User: The target is an ATP-binding protein from a Gammaproteobacteria bacterium, and the binder is a nanobody.

Target sequence: MPGQQTLTLALRNDLTEISRIADEIEAFGEAHDWEMQWIYNTNLALDELITNSISYGELDDRDDAIRVMLHVDDGTLTVVMEDDGAPFNPFEEAPVPDIDADVDDRNIGGLGVFFVKTIASDYNYQRIDGINRVTLVQESKEQ

Starting nanobody: EVQLVESGGGLVQAGGSLRLSCVASGINVSIAVLAWYRQPPGNERDWVATIYLDYLMYADSVKGRFTVSRDNAKNTLYLQMNSLEPEDTATYYCWDYLRKIWGQGTLVTVSS

A model of the two together, with the target as the first chain:
Amino acid sequence: MPGQQTLTLALRNDLTEISRIADEIEAFGEAHDWEMQWIYNTNLALDELITNSISYGELDDRDDAIRVMLHVDDGTLTVVMEDDGAPFNPFEEAPVPDIDADVDDRNIGGLGVFFVKTIASDYNYQRIDGINRVTLVQESKEQ
Amino acid sequence: EVQLVESGGGLVQAGGSLRLSCVASGINVSIAVLAWYRQPPGNERDWVATIYLDYLMYADSVKGRFTVSRDNAKNTLYLQMNSLEPEDTATYYCWDYLRKIWGQGTLVTVSS
């Protein structure tokens, strides 16, 4: 049954795609009885990562400028995001948030990377053959 | 529809206290990343506090005086403001990081 809980999304180089895929991820997660926290965490993390990719990635205007795959296996949610833009490792290159400063003026970018590191049980960036790949893993709170 | 509605603002003397409320619709307060911001007259919007699960973060200017909390049953975010000072005068907004929405704001005026 792994194929029943795999969602693959293609995104244009356009920030409006974030709300579209957020709705699709919410619908998919609800249909498969995902933890509400998984849905929320995934959408906030992807919002941050996709915004960074579009803002800093120098992406082409294609229907598949960014590709996202979500996969659930045995209580583990894996999210893979890929683009072929300029090299950018968000976990090392994103600005460190200054929570006491003008967070509003800096948008959610810096705070969002802190959030991704906080919610993921594992995260990884790779640059392979001209592709940026970010992988996030969330474990079930079933303990 | 997704909505945030602030209330509880008003006039208060320096040294006084107020509690602001932010009622959410279409947003689950128990799992969301939510914040309070404030906009002093003629100034930019400043961060005040953020809440997410166990994480509570405060601007240095309000630490020890303000407390952010939530009531999951009422789907409401609170900001308890104590030892108010004239420089706390501002319109206070709640903010949802995921949906990127503001409430309408509630005005707090602290008189000397």

Where do they meet?

Advisor: The site is mostly helical, including target Q37, Y40 and L44 in one stretch and F114, F115, T118 and I119 in another, with loop residues such as I99 and I108. Numbering runs sequentially along each chain and follows no antibody scheme. All structures and binding outcomes here come from computation, not measurement.

User: In the binder's CDR2, Y52 rests against target F115 and I119. What does Y to H at position 52 do?

Advisor: Predicted binding is weaker, and the mutant has no reliable pose. The smaller, more polar histidine may suit this hydrophobic patch poorly. The starting nanobody remains the working design.

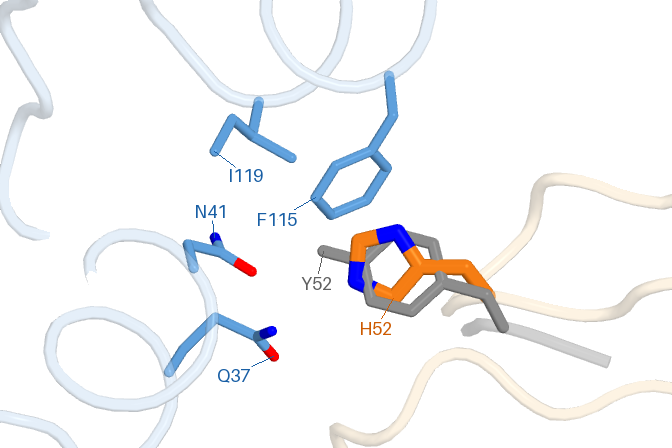
Y to H at position 52, old side chain gray and new orange, with target Q37, N41, F115 and I119 in blue. Each close-up shows one of several predicted models, with close polar atoms joined by dashes; the text goes by what most predictions agree on, which may be fewer bonds.

User: What about Y to H at position 58 with R to H at position 99? Y58 has no steady target contact, while R99 in CDR3 forms a salt bridge with target E26.

Advisor: The ranking hardly moves, so neither is kept. The pose shifts, H58 also lacks a steady partner, and H99 only grazes target Y40. The salt bridge seems dispensable.

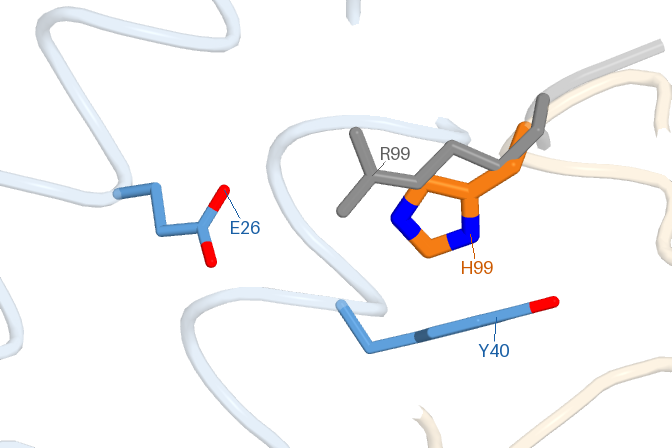
R to H at position 99, with target E26 and Y40.

User: Take Y to F at position 52 with Y to K at position 55. Y52 touches target F115 and I119, and Y55 touches T118.

Advisor: Predicted binding is far stronger, and this becomes the working design. F52 lies against target L111, F114, F115 and T118, while K55 just brushes F114 and T118. Losing the hydroxyl may let the ring settle among nonpolar side chains, though this pair cannot assign the credit.

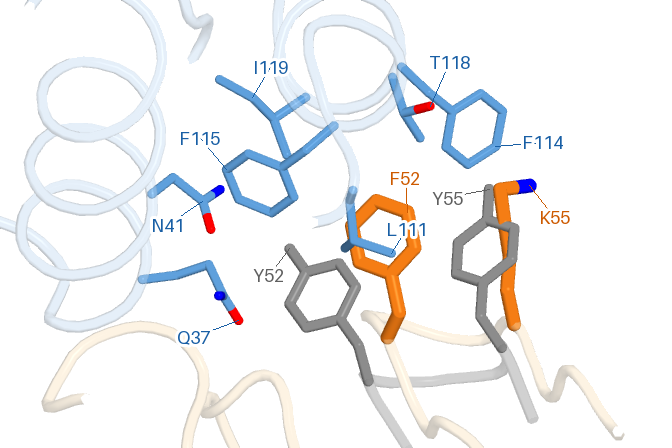
Y to F at position 52 and Y to K at position 55, with target L111, F114, F115 and T118.

User: Y97 in CDR3 contacts target L44, G110 and L111. How does Y to W at position 97 fare?

Advisor: It ranks about the same, so Y97 stays. W97 meets target L111 and F115, while binder F52 trades L111 and F114 for L44 and I119. Another large aromatic ring appears acceptable.

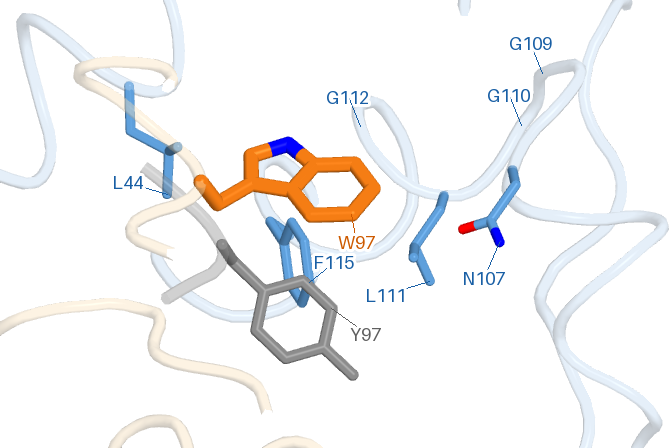
Y to W at position 97, with target L44, G110, L111 and F115.

User: Its neighbor L98 sits against target Y40, N43 and L44. What of L to I at position 98?

Advisor: The mutant ranks far worse and is dropped. No dependable pose emerges, so contacts cannot explain it. Isoleucine branches closer to the backbone, which may spoil the fit.

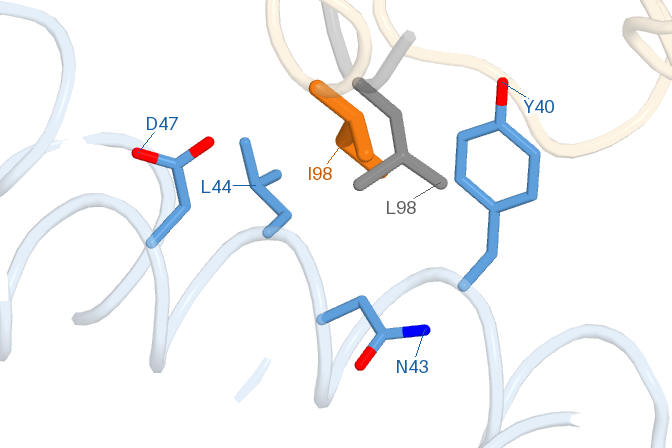
L to I at position 98, with target Y40, N43, L44 and D47.

User: In CDR1, I31 packs against target M36, Q37 and Y40 and makes a backbone hydrogen bond to Q37. What follows from I to A at position 31?

Advisor: Much weaker predicted binding, so I31 stays. Alanine keeps the hydrogen bond but loses the packing, and the pose shifts. The larger side chain probably anchors this loop.

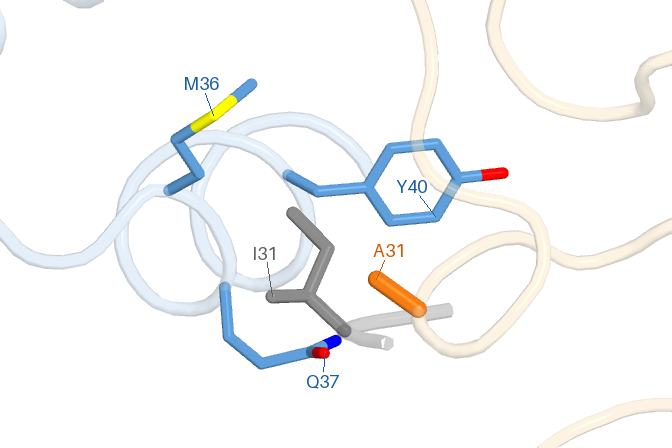
I to A at position 31, with target M36, Q37 and Y40.

User: And Y to I at position 97, replacing the ring against target L44, G110 and L111?

Advisor: This ranks far worse than the working design, with no trustworthy pose. Hydrophobic character alone may not substitute for a broad ring.

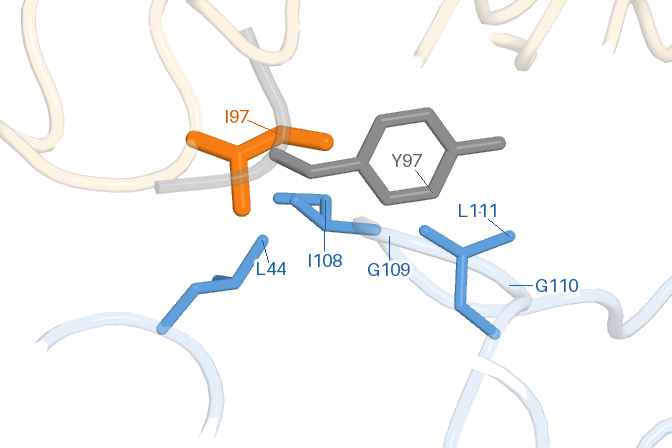
Y to I at position 97, with target L44, I108, G110 and L111.

User: How about Y to V at position 97, starting from those same contacts?

Advisor: Predicted binding is far weaker, and tyrosine stays. The pose shifts, leaving V97 only skimming target Y40 and L44. Valine is probably too short to fill the ring's space.

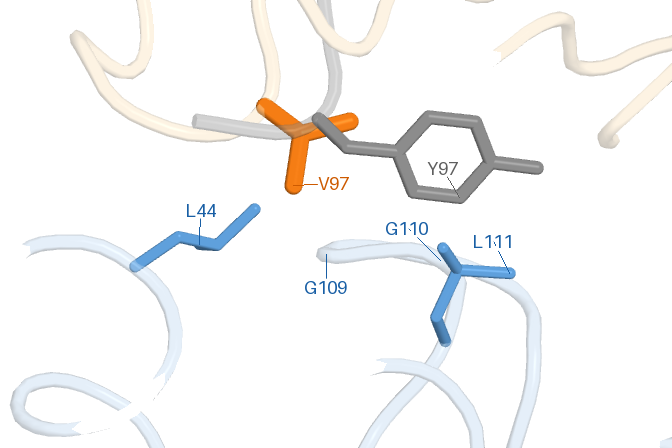
Y to V at position 97, with target L44, G110 and L111.

User: Consider I to L at position 31 with A to M at position 32. I31 covers target M36, Q37 and Y40, and A32 touches Y40.

Advisor: The pair ranks worse and is set aside. L31 retains its packing and backbone hydrogen bond with Q37 but loses M36 and Y40, while M32 still meets Y40. Leucine's shape, methionine's bulk or both could be responsible.

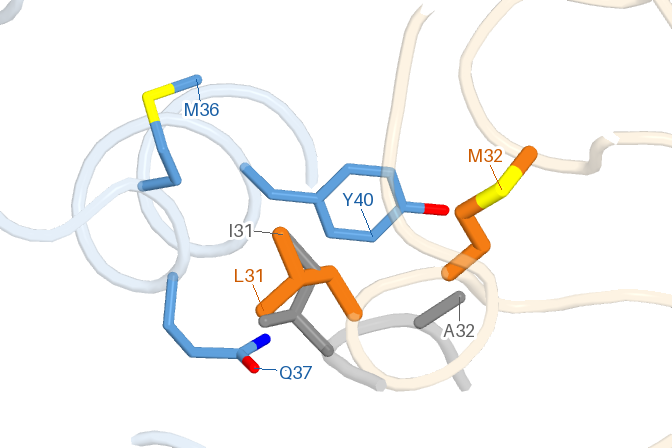
I to L at position 31 and A to M at position 32, with target M36, Q37 and Y40.

User: Binder D96 hydrogen-bonds to target Y40, and R99 pairs with target E26. What about D to S at position 96 with R to F at position 99?

Advisor: Predicted binding is essentially unchanged, and the working design stands. Neither new residue holds a steady target contact, suggesting that these polar interactions add little, perhaps because water competes for them.

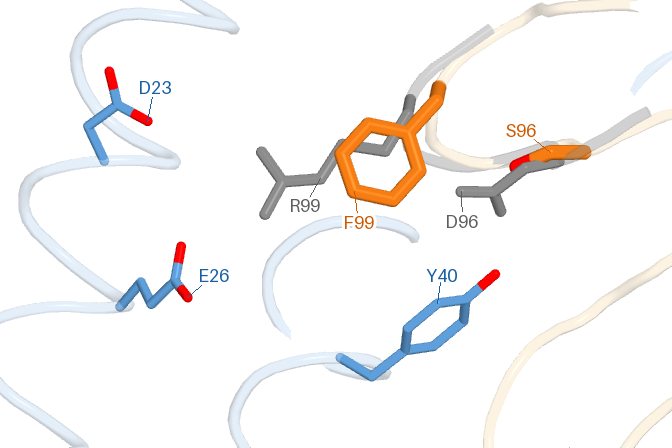
D to S at position 96 and R to F at position 99, with target D23, E26 and Y40.

User: What happens with L to R at position 98, where leucine meets target Y40, N43 and L44?

Advisor: It ranks worse and is not kept. R98 packs against Y40 alone, and binder Y97 loses target L44. A flexible, charged side chain probably covers this surface less well.

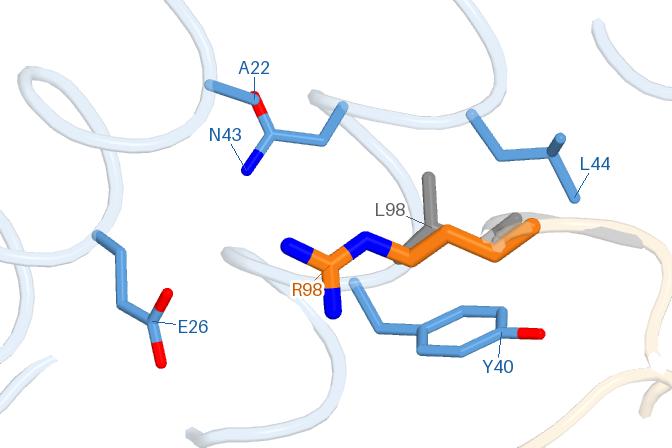
L to R at position 98, with target E26, Y40, N43 and L44.

User: And L to F at position 53 with Y to S at position 97? L53 lightly touches target Q37, N41, T118 and I119, while Y97 lies against L44, G110 and L111.

Advisor: Predicted binding is much weaker, with no reliable pose, so both are discarded. Losing the ring at 97 is a plausible cause given the earlier mutants, but F53 may contribute.

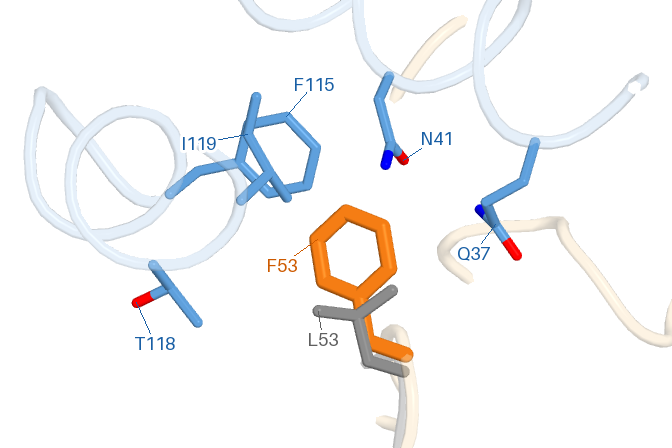
L to F at position 53, overlaid on the working design's pose, with target Q37, N41, T118 and I119.

User: How does Y fit where leucine contacts target Y40, N43 and L44, in L to Y at position 98?

Advisor: The mutant ranks better and becomes the working design. Y98 keeps those partners and also reaches target D47. Binder F52 gains target L44 and I119 but loses L111, and binder V33 loses its packing against Y40 and L44. The flat ring may cover this helix more fully than leucine, isoleucine or arginine.

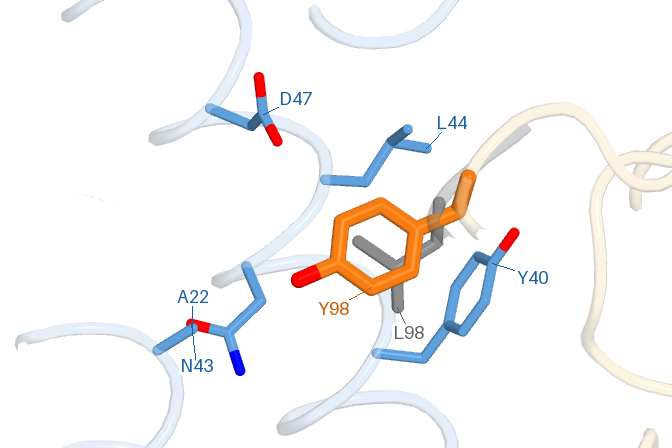
L to Y at position 98, with target Y40, N43, L44 and D47.

User: Binder A32 rests on target Y40. What does A to V at position 32 do?

Advisor: Predicted binding is stronger, so V32 joins the working design. It still contacts Y40, which binder F52 now reaches too. Binder D60 no longer sits near the like-charged target D100, although binder Y97 loses a hydrogen bond to the target's G112 backbone. Snugger packing or reduced repulsion could explain the gain.

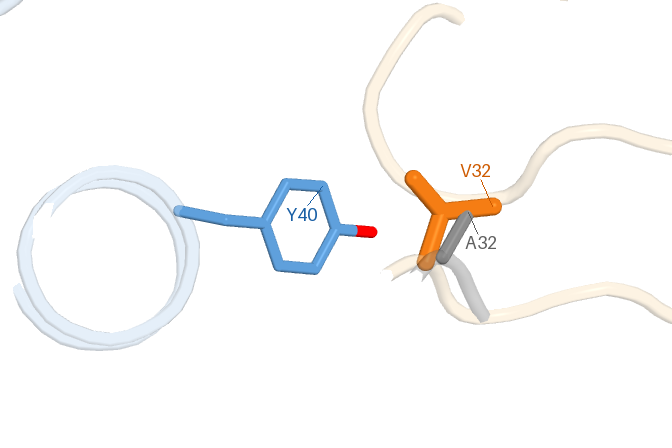
A to V at position 32, with target Y40.

User: F52 now touches target Y40, L44, F115, T118 and I119. What about F to Y at position 52?

Advisor: That ranks far worse, so F52 stays. Tyrosine gains a hydrogen bond to target N41, loses T118 and keeps the rest. The bond probably fails to repay the cost of burying a hydroxyl. This mutation isolates the value of F52, at least in this background.

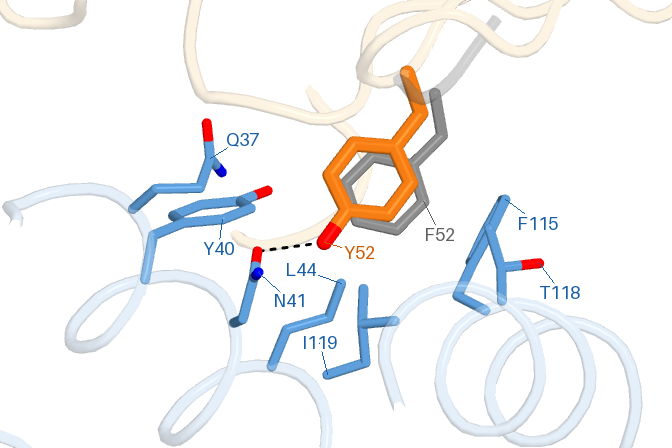
F to Y at position 52, with target Y40, N41, L44, F115, T118 and I119.

User: Which design is best overall?

Advisor: The one carrying V32, F52, K55 and Y98. It ranks far better than the start and has a confidently predicted interface.

Its sequence: EVQLVESGGGLVQAGGSLRLSCVASGINVSIVVLAWYRQPPGNERDWVATIFLDKLMYADSVKGRFTVSRDNAKNTLYLQMNSLEPEDTATYYCWDYYRKIWGQGTLVTVSS

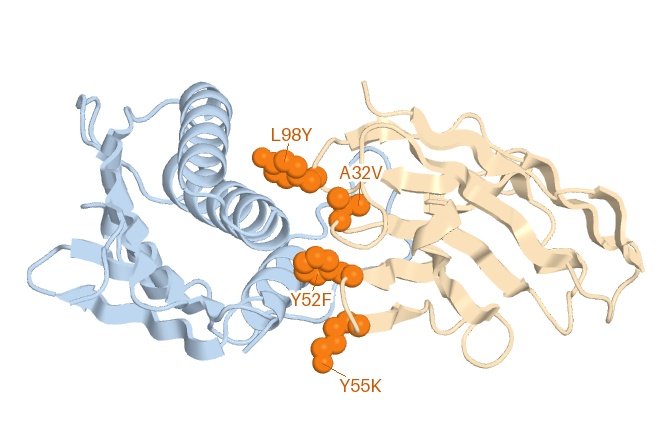
The final complex, target pale blue and binder pale orange, with side chains that differ from the start as orange spheres.

User: What does this target want from a binder?

Advisor: The predictions favor well-fitted nonpolar and aromatic packing around target Y40, L44 and F115. On the binder, that means phenylalanine at 52, tyrosine or tryptophan at 97, tyrosine at 98, isoleucine at 31 and a compact valine at 32. Backbone hydrogen bonds from I31 and V33 accompany this core, as do framework contacts with target I99 and V103. K55 is never tested alone, and the polar contacts at 96 and 99 appear optional.

The predictions disfavor histidine or tyrosine at 52, smaller nonaromatic residues at 97, isoleucine or arginine at 98, and trimming 31 to alanine.